Scientist: The target is a DUF4189 domain-containing protein from Pseudomonadota, possibly just one domain of it: MFRFLFLFYIFISISYGSDQKGNTFIQQLLEWNIDYKKLDKFKSGAGCMPKNKSKYEALGLSYNLADINYAKKIALQGCEQMKKKNKILNECNCEIIFINNHFVTKE

The starting binder is this nanobody: QVQLVESGGGPVEAGGSLRLSCAASGRTFSIESMAWFRQAPGKEREFLSVLFLGLEAVSIADSVKGRFTMSRDPAKITVYLQMNGLKPEDTAVYYCAALRSPPGAIYLGLYGFDDWGQGTQVTVSS

Structure prediction before any mutation:
Amino acid sequence: MFRFLFLFYIFISISYGSDQKGNTFIQQLLEWNIDYKKLDKFKSGAGCMPKNKSKYEALGLSYNLADINYAKKIALQGCEQMKKKNKILNECNCEIIFINNHFVTKE
Amino acid sequence: QVQLVESGGGPVEAGGSLRLSCAASGRTFSIESMAWFRQAPGKEREFLSVLFLGLEAVSIADSVKGRFTMSRDPAKITVYLQMNGLKPEDTAVYYCAALRSPPGAIYLGLYGFDDWGQGTQVTVSS
């Protein structure tokens, strides 16, 4: 009984942790009427979520590019550009969130 | 540079309709998205809609959803704002804005558009 509950707890914790940032990225793009999952590859998404916030305050994405490394670079550059334009340079760091349709874990 | 020119504003009676146009010229190949904003007297500039040119995706602000729609001319970089069911509180200067980015890139945010038009006045009488 105790071992079963322990394994169940670990599974839930891992799932919730990895899904929250990815789900937030997907949902914020849907608010802009952009379905990231349907965009042509190669593609990537990047974002900047301040420590005390539950939403990204800068987002960049790339799609339909010939090279995944270039797609990642463009997404990060977009996030950094929006940080600058929104004047939030010191509130968070831009990070890759998706590589194609794969959510990137932070570790 | 990109030059943006709005047109189609003017007086209109409440309940009426107007269609605004924004024509882009210059280095238009770099435009990733175009947006409509408005500013009423004594108020902050308000986001209305954005069109992402490469995706042909449109997002409309909740405050005008169902009344305003955004579209583009497929042959050139011109966007339209169709405004229906106009109310006196829609009275404002309407601005077109453009965001430039590399091909295949989308930058998301309400601020930081690169180029702005001069604006066109919309006046809705009751």

How does it sit?

Colleague: All structures and outcomes here are computed, with no measurement behind them. Numbering is sequential along each chain, without an antibody scheme. In CDR2, Val50, Phe52 and Ser59 gather around target Trp32, while Leu55 reaches target Ile34, Leu39 and Tyr63. In CDR3, Gly104, Ile106 and Leu108 form backbone hydrogen bonds with target Tyr63, Leu61 and Leu59, along a strand and its adjoining loop. Binder Tyr107 lies against a target helix, where binder Asp114 forms a salt bridge with target Lys85.

Scientist: That is our first reference, the best design so far against which each step is judged. What does V58P in CDR2 do?

Colleague: Predicted binding is greatly reduced. The backbone of binder Val58 hydrogen-bonds to target Asn33, and with proline no reliable binding arrangement emerges. Proline lacks an amide hydrogen and restricts the backbone, either of which could disrupt that bond.

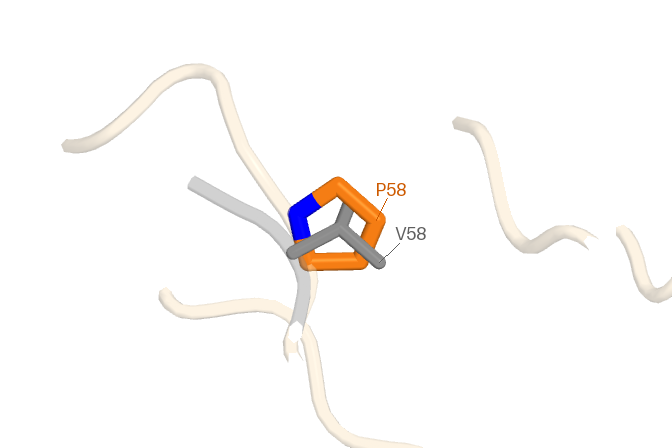
V58P is shown with no target residue near enough to draw, in the close-up colours of gray for old side chains, orange for new and blue for the target. Dashes in these pictures mark polar contacts in a single prediction; only those that persist from model to model count as bonds in the text.

Scientist: And G109T, in CDR3?

Colleague: Predicted affinity increases, making this the reference. Glycine only grazes target Trp32 and Met82, whereas threonine rests against target Lys85, and binder Tyr111 gains target Asn86. Added packing on the helix may outweigh the losses elsewhere, which include binder Leu108's backbone bond to target Leu59.

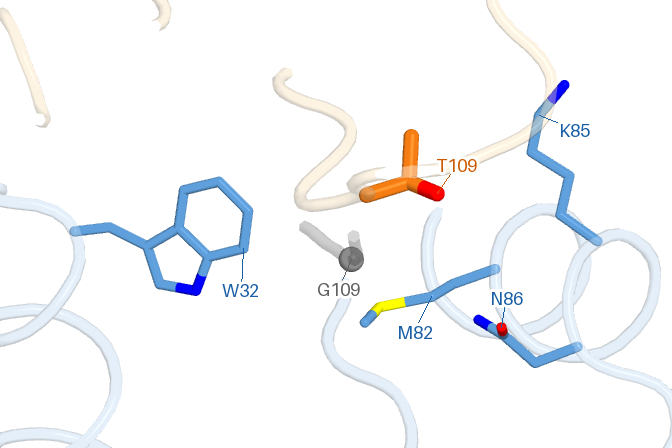
G109T is shown with target Trp32, Met82, Lys85 and Asn86.

Scientist: What about L55T in CDR2 with T109R?

Colleague: The pair is predicted to be severely damaging, and the binder cannot be placed with confidence. Threonine may be too short and polar to replace leucine against target Ile34, Leu39 and Tyr63, while arginine would bring positive charge near target Lys85. Either could be responsible.

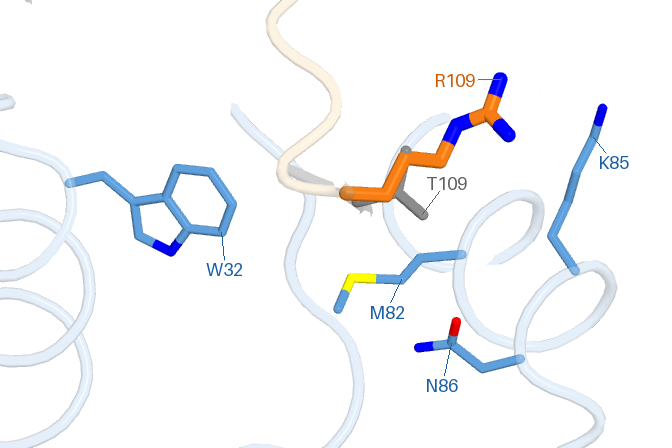
T109R appears beside target Trp32, Met82, Lys85 and Asn86.

Scientist: How do L99I and L108A fare in CDR3?

Colleague: Predicted affinity decreases sharply, with no dependable model of the complex. Binder Leu99 only brushes target Lys85, but binder Leu108 nestles among target Leu29, Trp32 and Leu59. Alanine would leave that hydrophobic patch underfilled, making it the likelier cause.

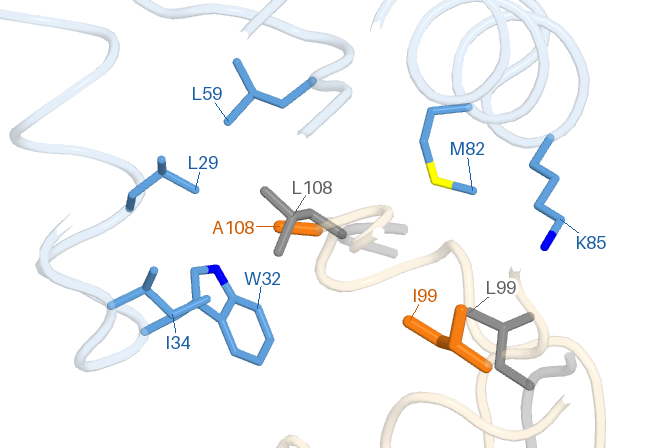
L108A and L99I are shown with target Leu29, Trp32, Ile34, Leu59, Met82 and Lys85.

Scientist: What happens with P103W, also in CDR3?

Colleague: The predicted effect is strongly negative. Proline skims target Leu65, and tryptophan merely skims target Ile74. Contacts around target Lys85 rearrange, and binder Gly104 loses its backbone bond to target Tyr63. Proline probably helps shape the loop for that bond, despite touching little itself.

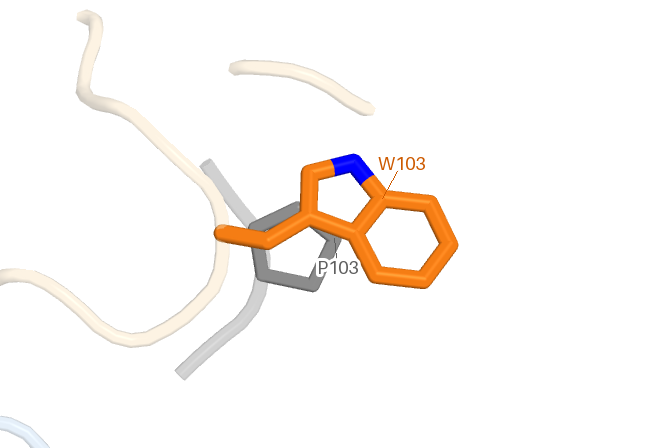
P103W is shown with no target residue within drawing range.

Scientist: Take F52Y in CDR2 with Y111I in CDR3.

Colleague: That step is predicted to be highly deleterious. Binder Tyr52 still meets target Trp32 and Ile34, and binder Ile111 keeps target Asn86 while adding Lys85. These contacts do not explain the drop, though burying a new hydroxyl among hydrophobic side chains could be costly.

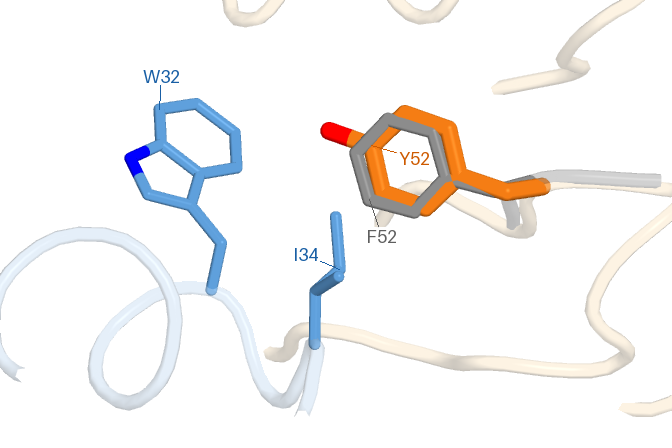
F52Y appears with target Trp32 and Ile34.

Scientist: And A57P in CDR2 with L108I?

Colleague: Predicted binding is much reduced. Proline sits more fully against target Asn33 than alanine does, and isoleucine retains leucine's partners, target Leu29, Trp32 and Leu59. However, binder Thr109 shifts from target Lys85 to Met82, and binder Tyr111 leaves target Asn86. Proline's rigidity or isoleucine's branching near the backbone may alter how the loops sit.

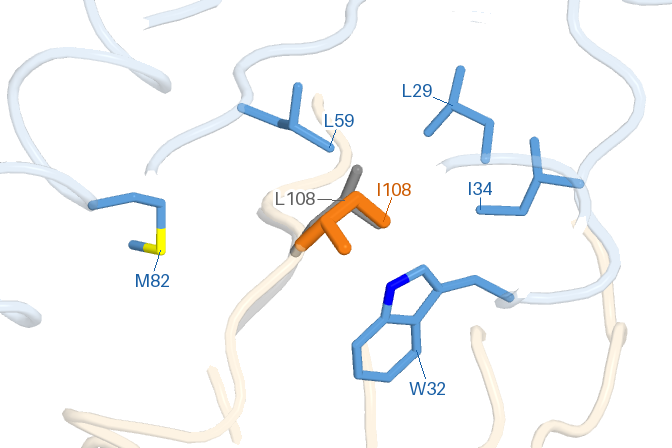
L108I is drawn among target Leu29, Trp32, Ile34, Leu59 and Met82.

Scientist: What follows from P102T and Y111W in CDR3?

Colleague: A large decrease in predicted affinity. Threonine, like proline in the reference, hardly engages target Ile74, and it only grazes target Tyr70. Tryptophan trades tyrosine's packing on target Asn86 for glancing contact there and at Lys85. A loosened loop or awkward bulk might be to blame.

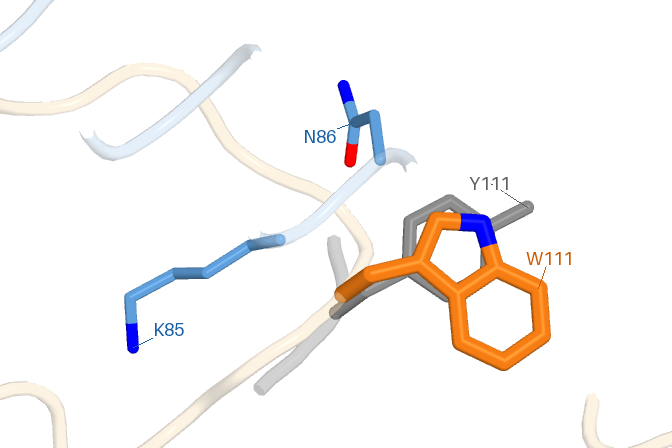
Y111W is shown beside target Lys85 and Asn86.

Scientist: How about V58T with T109Y?

Colleague: Together they are predicted to be very damaging. Binder Thr58 preserves the backbone bond to target Asn33, while binder Tyr109 lies on target Met82 and Asn86 instead of Lys85. The contacts give no clear cause, although both large residues tried at binder position 109 accompany steep declines.

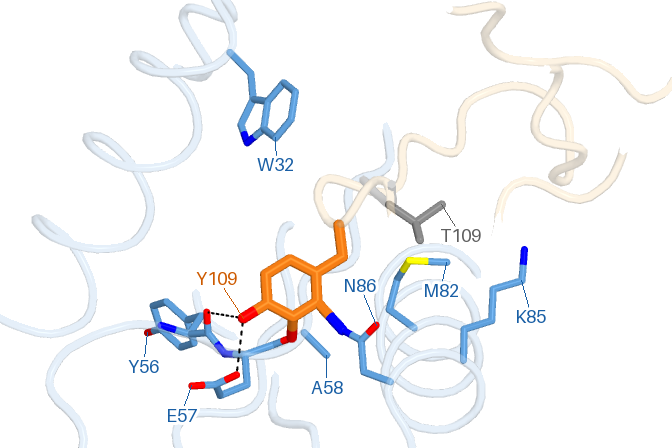
T109Y appears with target Trp32, Tyr56, Glu57, Ala58, Met82, Lys85 and Asn86.

Scientist: What do A57I and G104N do?

Colleague: Predicted binding is improved, and both edits enter the reference. Isoleucine settles against target Asn33, which alanine scarcely reaches. Asparagine keeps glycine's backbone bond to target Tyr63 and adds packing on Tyr63 and Leu65. Binder Phe47 also gains target Trp32, though binder Thr109 leaves target Lys85. Both edits plausibly fill unused space, and their contributions cannot be separated.

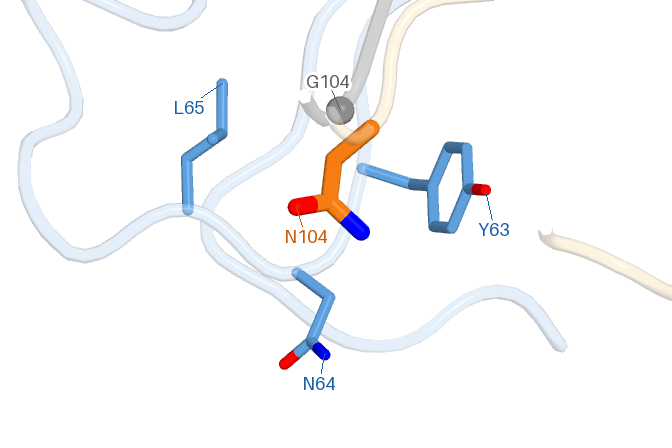
G104N is shown with target Tyr63, Asn64 and Leu65.

Scientist: And G54S in CDR2 with N104Y?

Colleague: The predicted effect is negative. Serine turns a faint contact with target Tyr63 into a hydrogen bond, and tyrosine adds target Asn64 to asparagine's contacts. But binder Leu55 loses target Leu39, and binder Ile106 loses target Ile34. The local gains may cost more valuable hydrophobic packing.

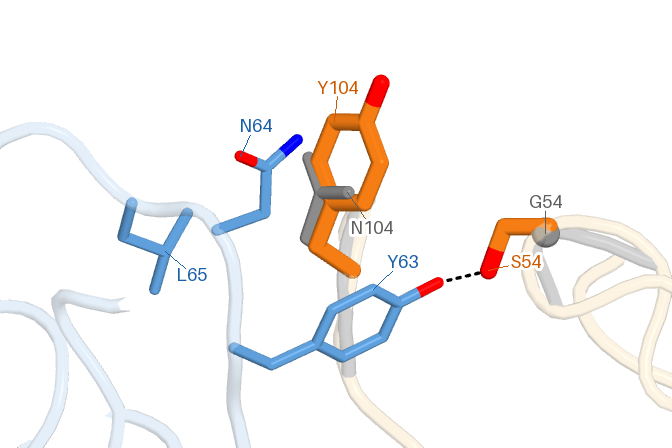
N104Y and G54S appear beside target Tyr63, Asn64 and Leu65.

Scientist: What about L108D and D114E in CDR3?

Colleague: Predicted affinity decreases steeply, and no trustworthy placement remains. Aspartate would put charge where leucine meets target Leu29, Trp32 and Leu59, which seems the larger problem. The longer glutamate might also disturb the salt bridge to target Lys85.

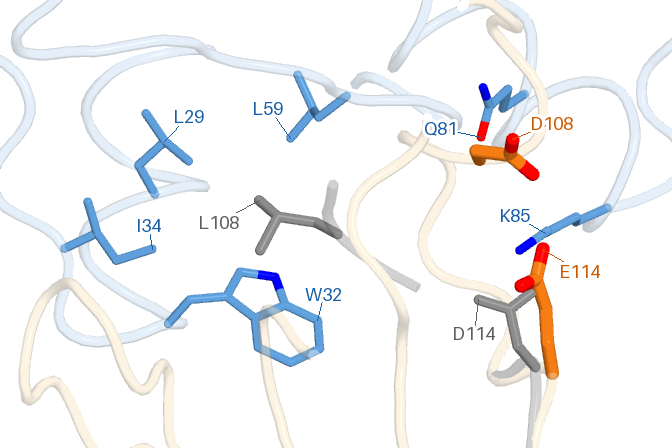
L108D and D114E are laid onto the earlier design's pose, with target Leu29, Trp32, Ile34, Leu59, Gln81 and Lys85.

Scientist: Consider S59E in CDR2 with L108Y.

Colleague: This is predicted to be strongly deleterious, leaving the binder's position uncertain. Both original residues lean on target Trp32. Glutamate brings length and charge beside that ring, and tyrosine may be too bulky for leucine's niche.

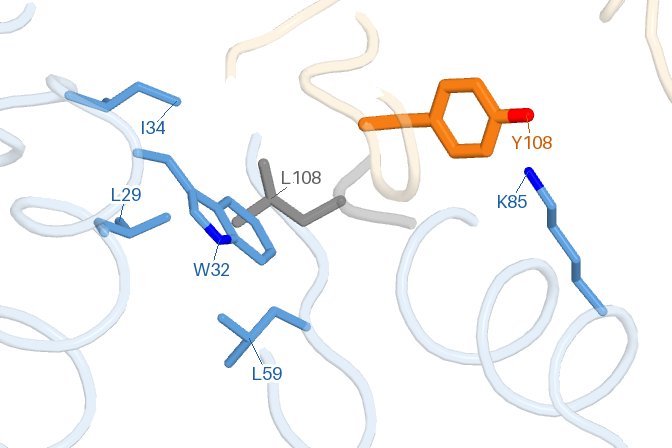
L108Y is drawn with target Leu29, Trp32, Ile34, Leu59 and Lys85.

Scientist: How do P102H and A105G in CDR3 compare?

Colleague: Predicted binding is reduced. Histidine keeps proline's contact with target Ile74 and hydrogen-bonds to target Tyr70. Glycine, like alanine, lightly touches the target strand around Ser62. Elsewhere, binder Leu108 loses packing on target Leu59, and binder Phe47 leaves target Trp32. Both edits free the backbone, which may unsettle the loop.

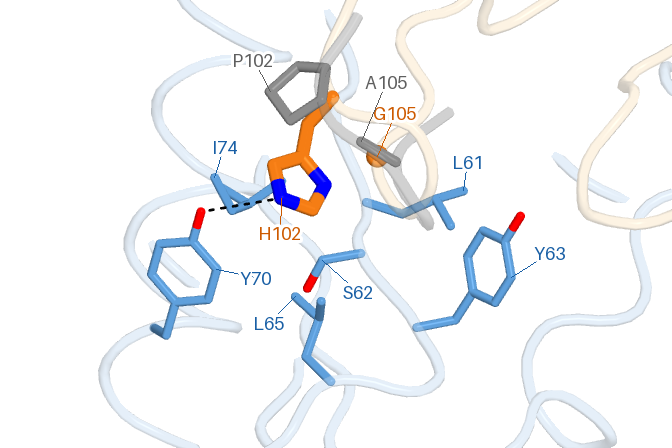
P102H and A105G appear with target Leu61, Ser62, Tyr63, Leu65, Tyr70 and Ile74.

Scientist: And N104A with L110F, in the same loop?

Colleague: The predicted effect is heavily negative, with no convincing complex. Alanine would give up much of asparagine's reach toward target Tyr63 and Leu65, while phenylalanine sets a rigid ring where leucine meets target Trp32. Lost packing, crowding or both could account for it.

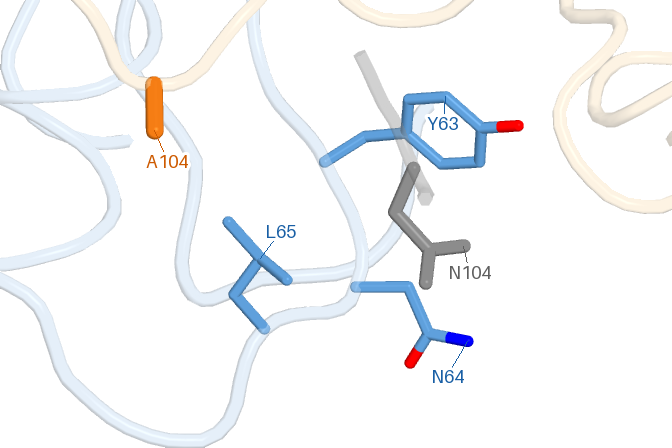
N104A is laid onto the earlier design's pose beside target Tyr63, Asn64 and Leu65.

Scientist: What comes of P102E with G112M, again in CDR3?

Colleague: Predicted affinity decreases. Glutamate still rests on target Ile74, and methionine replaces glycine's backbone hydrogen bond to target Lys85 with packing. Binder Asn104 gains a bond to the backbone of target Asn64, perhaps too little to offset the lost bond or proline's lost rigidity.

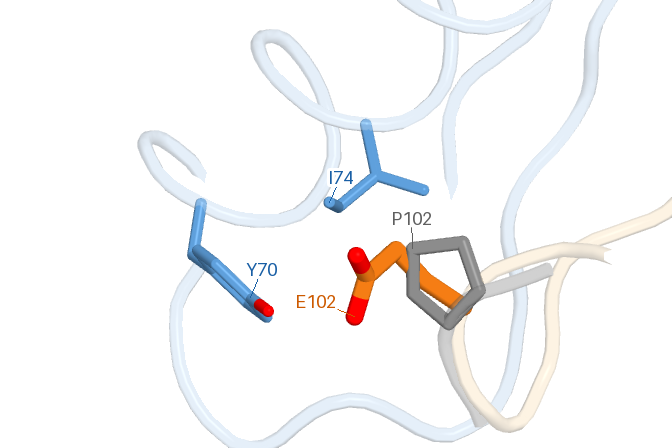
P102E is shown with target Tyr70 and Ile74.

Scientist: What about E56D in CDR2 with L110R?

Colleague: The pair is predicted to be advantageous and joins the reference. Neither acid at binder position 56 contacts the target consistently. Arginine, like leucine, lies against target Trp32, while binder Phe47 leaves that ring and binder Leu99 gains target Lys85. A cation–π interaction between arginine and tryptophan is plausible, but this step does not isolate it.

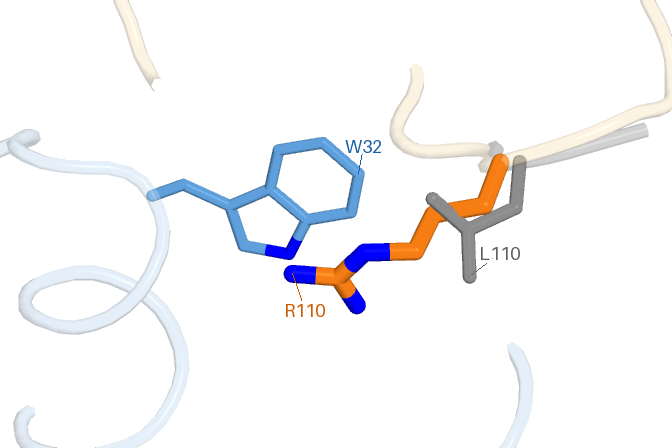
L110R appears beside target Trp32.

Scientist: And A105S with Y111G?

Colleague: The predicted effect is positive, so both are carried forward. Serine keeps alanine's light contact with target Leu61, Ser62, Tyr63 and Ile74. Glycine gives up tyrosine's packing on target Asn86, and binder Leu99 moves from target Lys85 to Met82. The contacts offer no obvious explanation, though glycine might let the loop settle more easily.

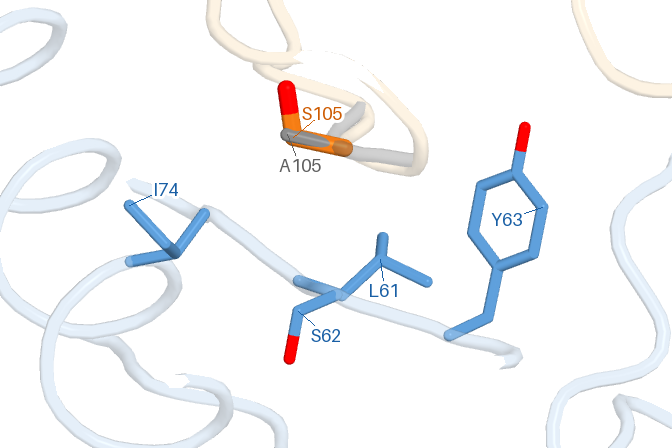
A105S is drawn with target Leu61, Ser62, Tyr63 and Ile74.

Scientist: What does S59T do?

Colleague: It is predicted to be roughly neutral, and the reference keeps serine. Threonine maintains the packing on target Trp32 and adds a hydrogen bond to its backbone. That bond may simply replace one with water, for little net gain.

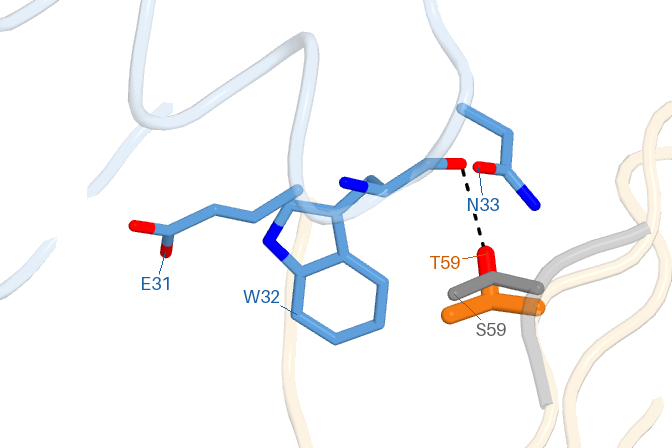
S59T is shown with target Glu31, Trp32 and Asn33.

Scientist: Which design is best overall?

Colleague: The one carrying E56D, A57I, G104N, A105S, G109T, L110R and Y111G. Its predicted binding is greatly improved over the start, and its interface is modelled with confidence.

Its sequence is: QVQLVESGGGPVEAGGSLRLSCAASGRTFSIESMAWFRQAPGKEREFLSVLFLGLDIVSIADSVKGRFTMSRDPAKITVYLQMNGLKPEDTAVYYCAALRSPPNSIYLTRGGFDDWGQGTQVTVSS

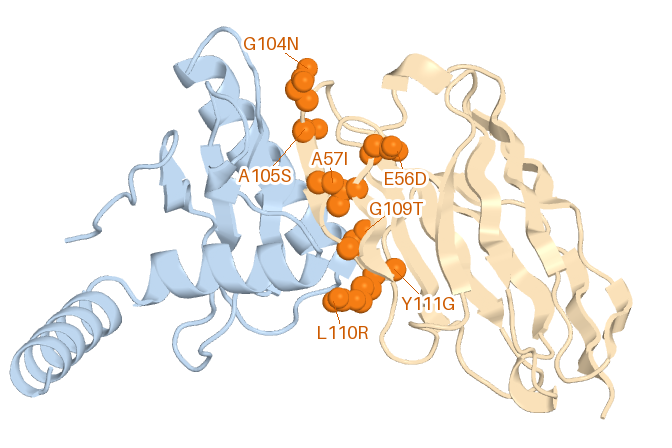
The whole final complex shows the target in pale blue and the binder in pale orange, with side chains that differ from the start as orange spheres.

Scientist: So what does this target want from a binder?

Colleague: The predictions favor enclosing target Trp32 with binder Val50, Phe52, a small polar residue at 59, Leu108 and Arg110. Hydrophobic binder Leu55, Ile57 and Ile106 extend that cover over target Ile34, Leu39 and Tyr63. Backbone hydrogen bonds from binder Val58, Asn104, Ile106 and Leu108 align the loops. Along the target helix, the favored arrangement has binder Pro102 on target Ile74, binder Tyr107 lying across the surface, a compact binder Thr109 meeting target Met82 and Asn86, and acidic binder Asp114 paired with target Lys85. Small residues at binder positions 105 and 111 are favored as a pair.

The clearest things to avoid in the binder are proline at 58 and tryptophan at 103, each predicted to be very damaging alone. Every replacement of binder Leu108 or Pro102, and each bulky residue at 109, also accompanies reduced predicted binding, though always alongside another edit. Extra contacts are not enough by themselves: the predictions favor side chains that fill spare room while preserving the hydrophobic patch and the shape of the loops.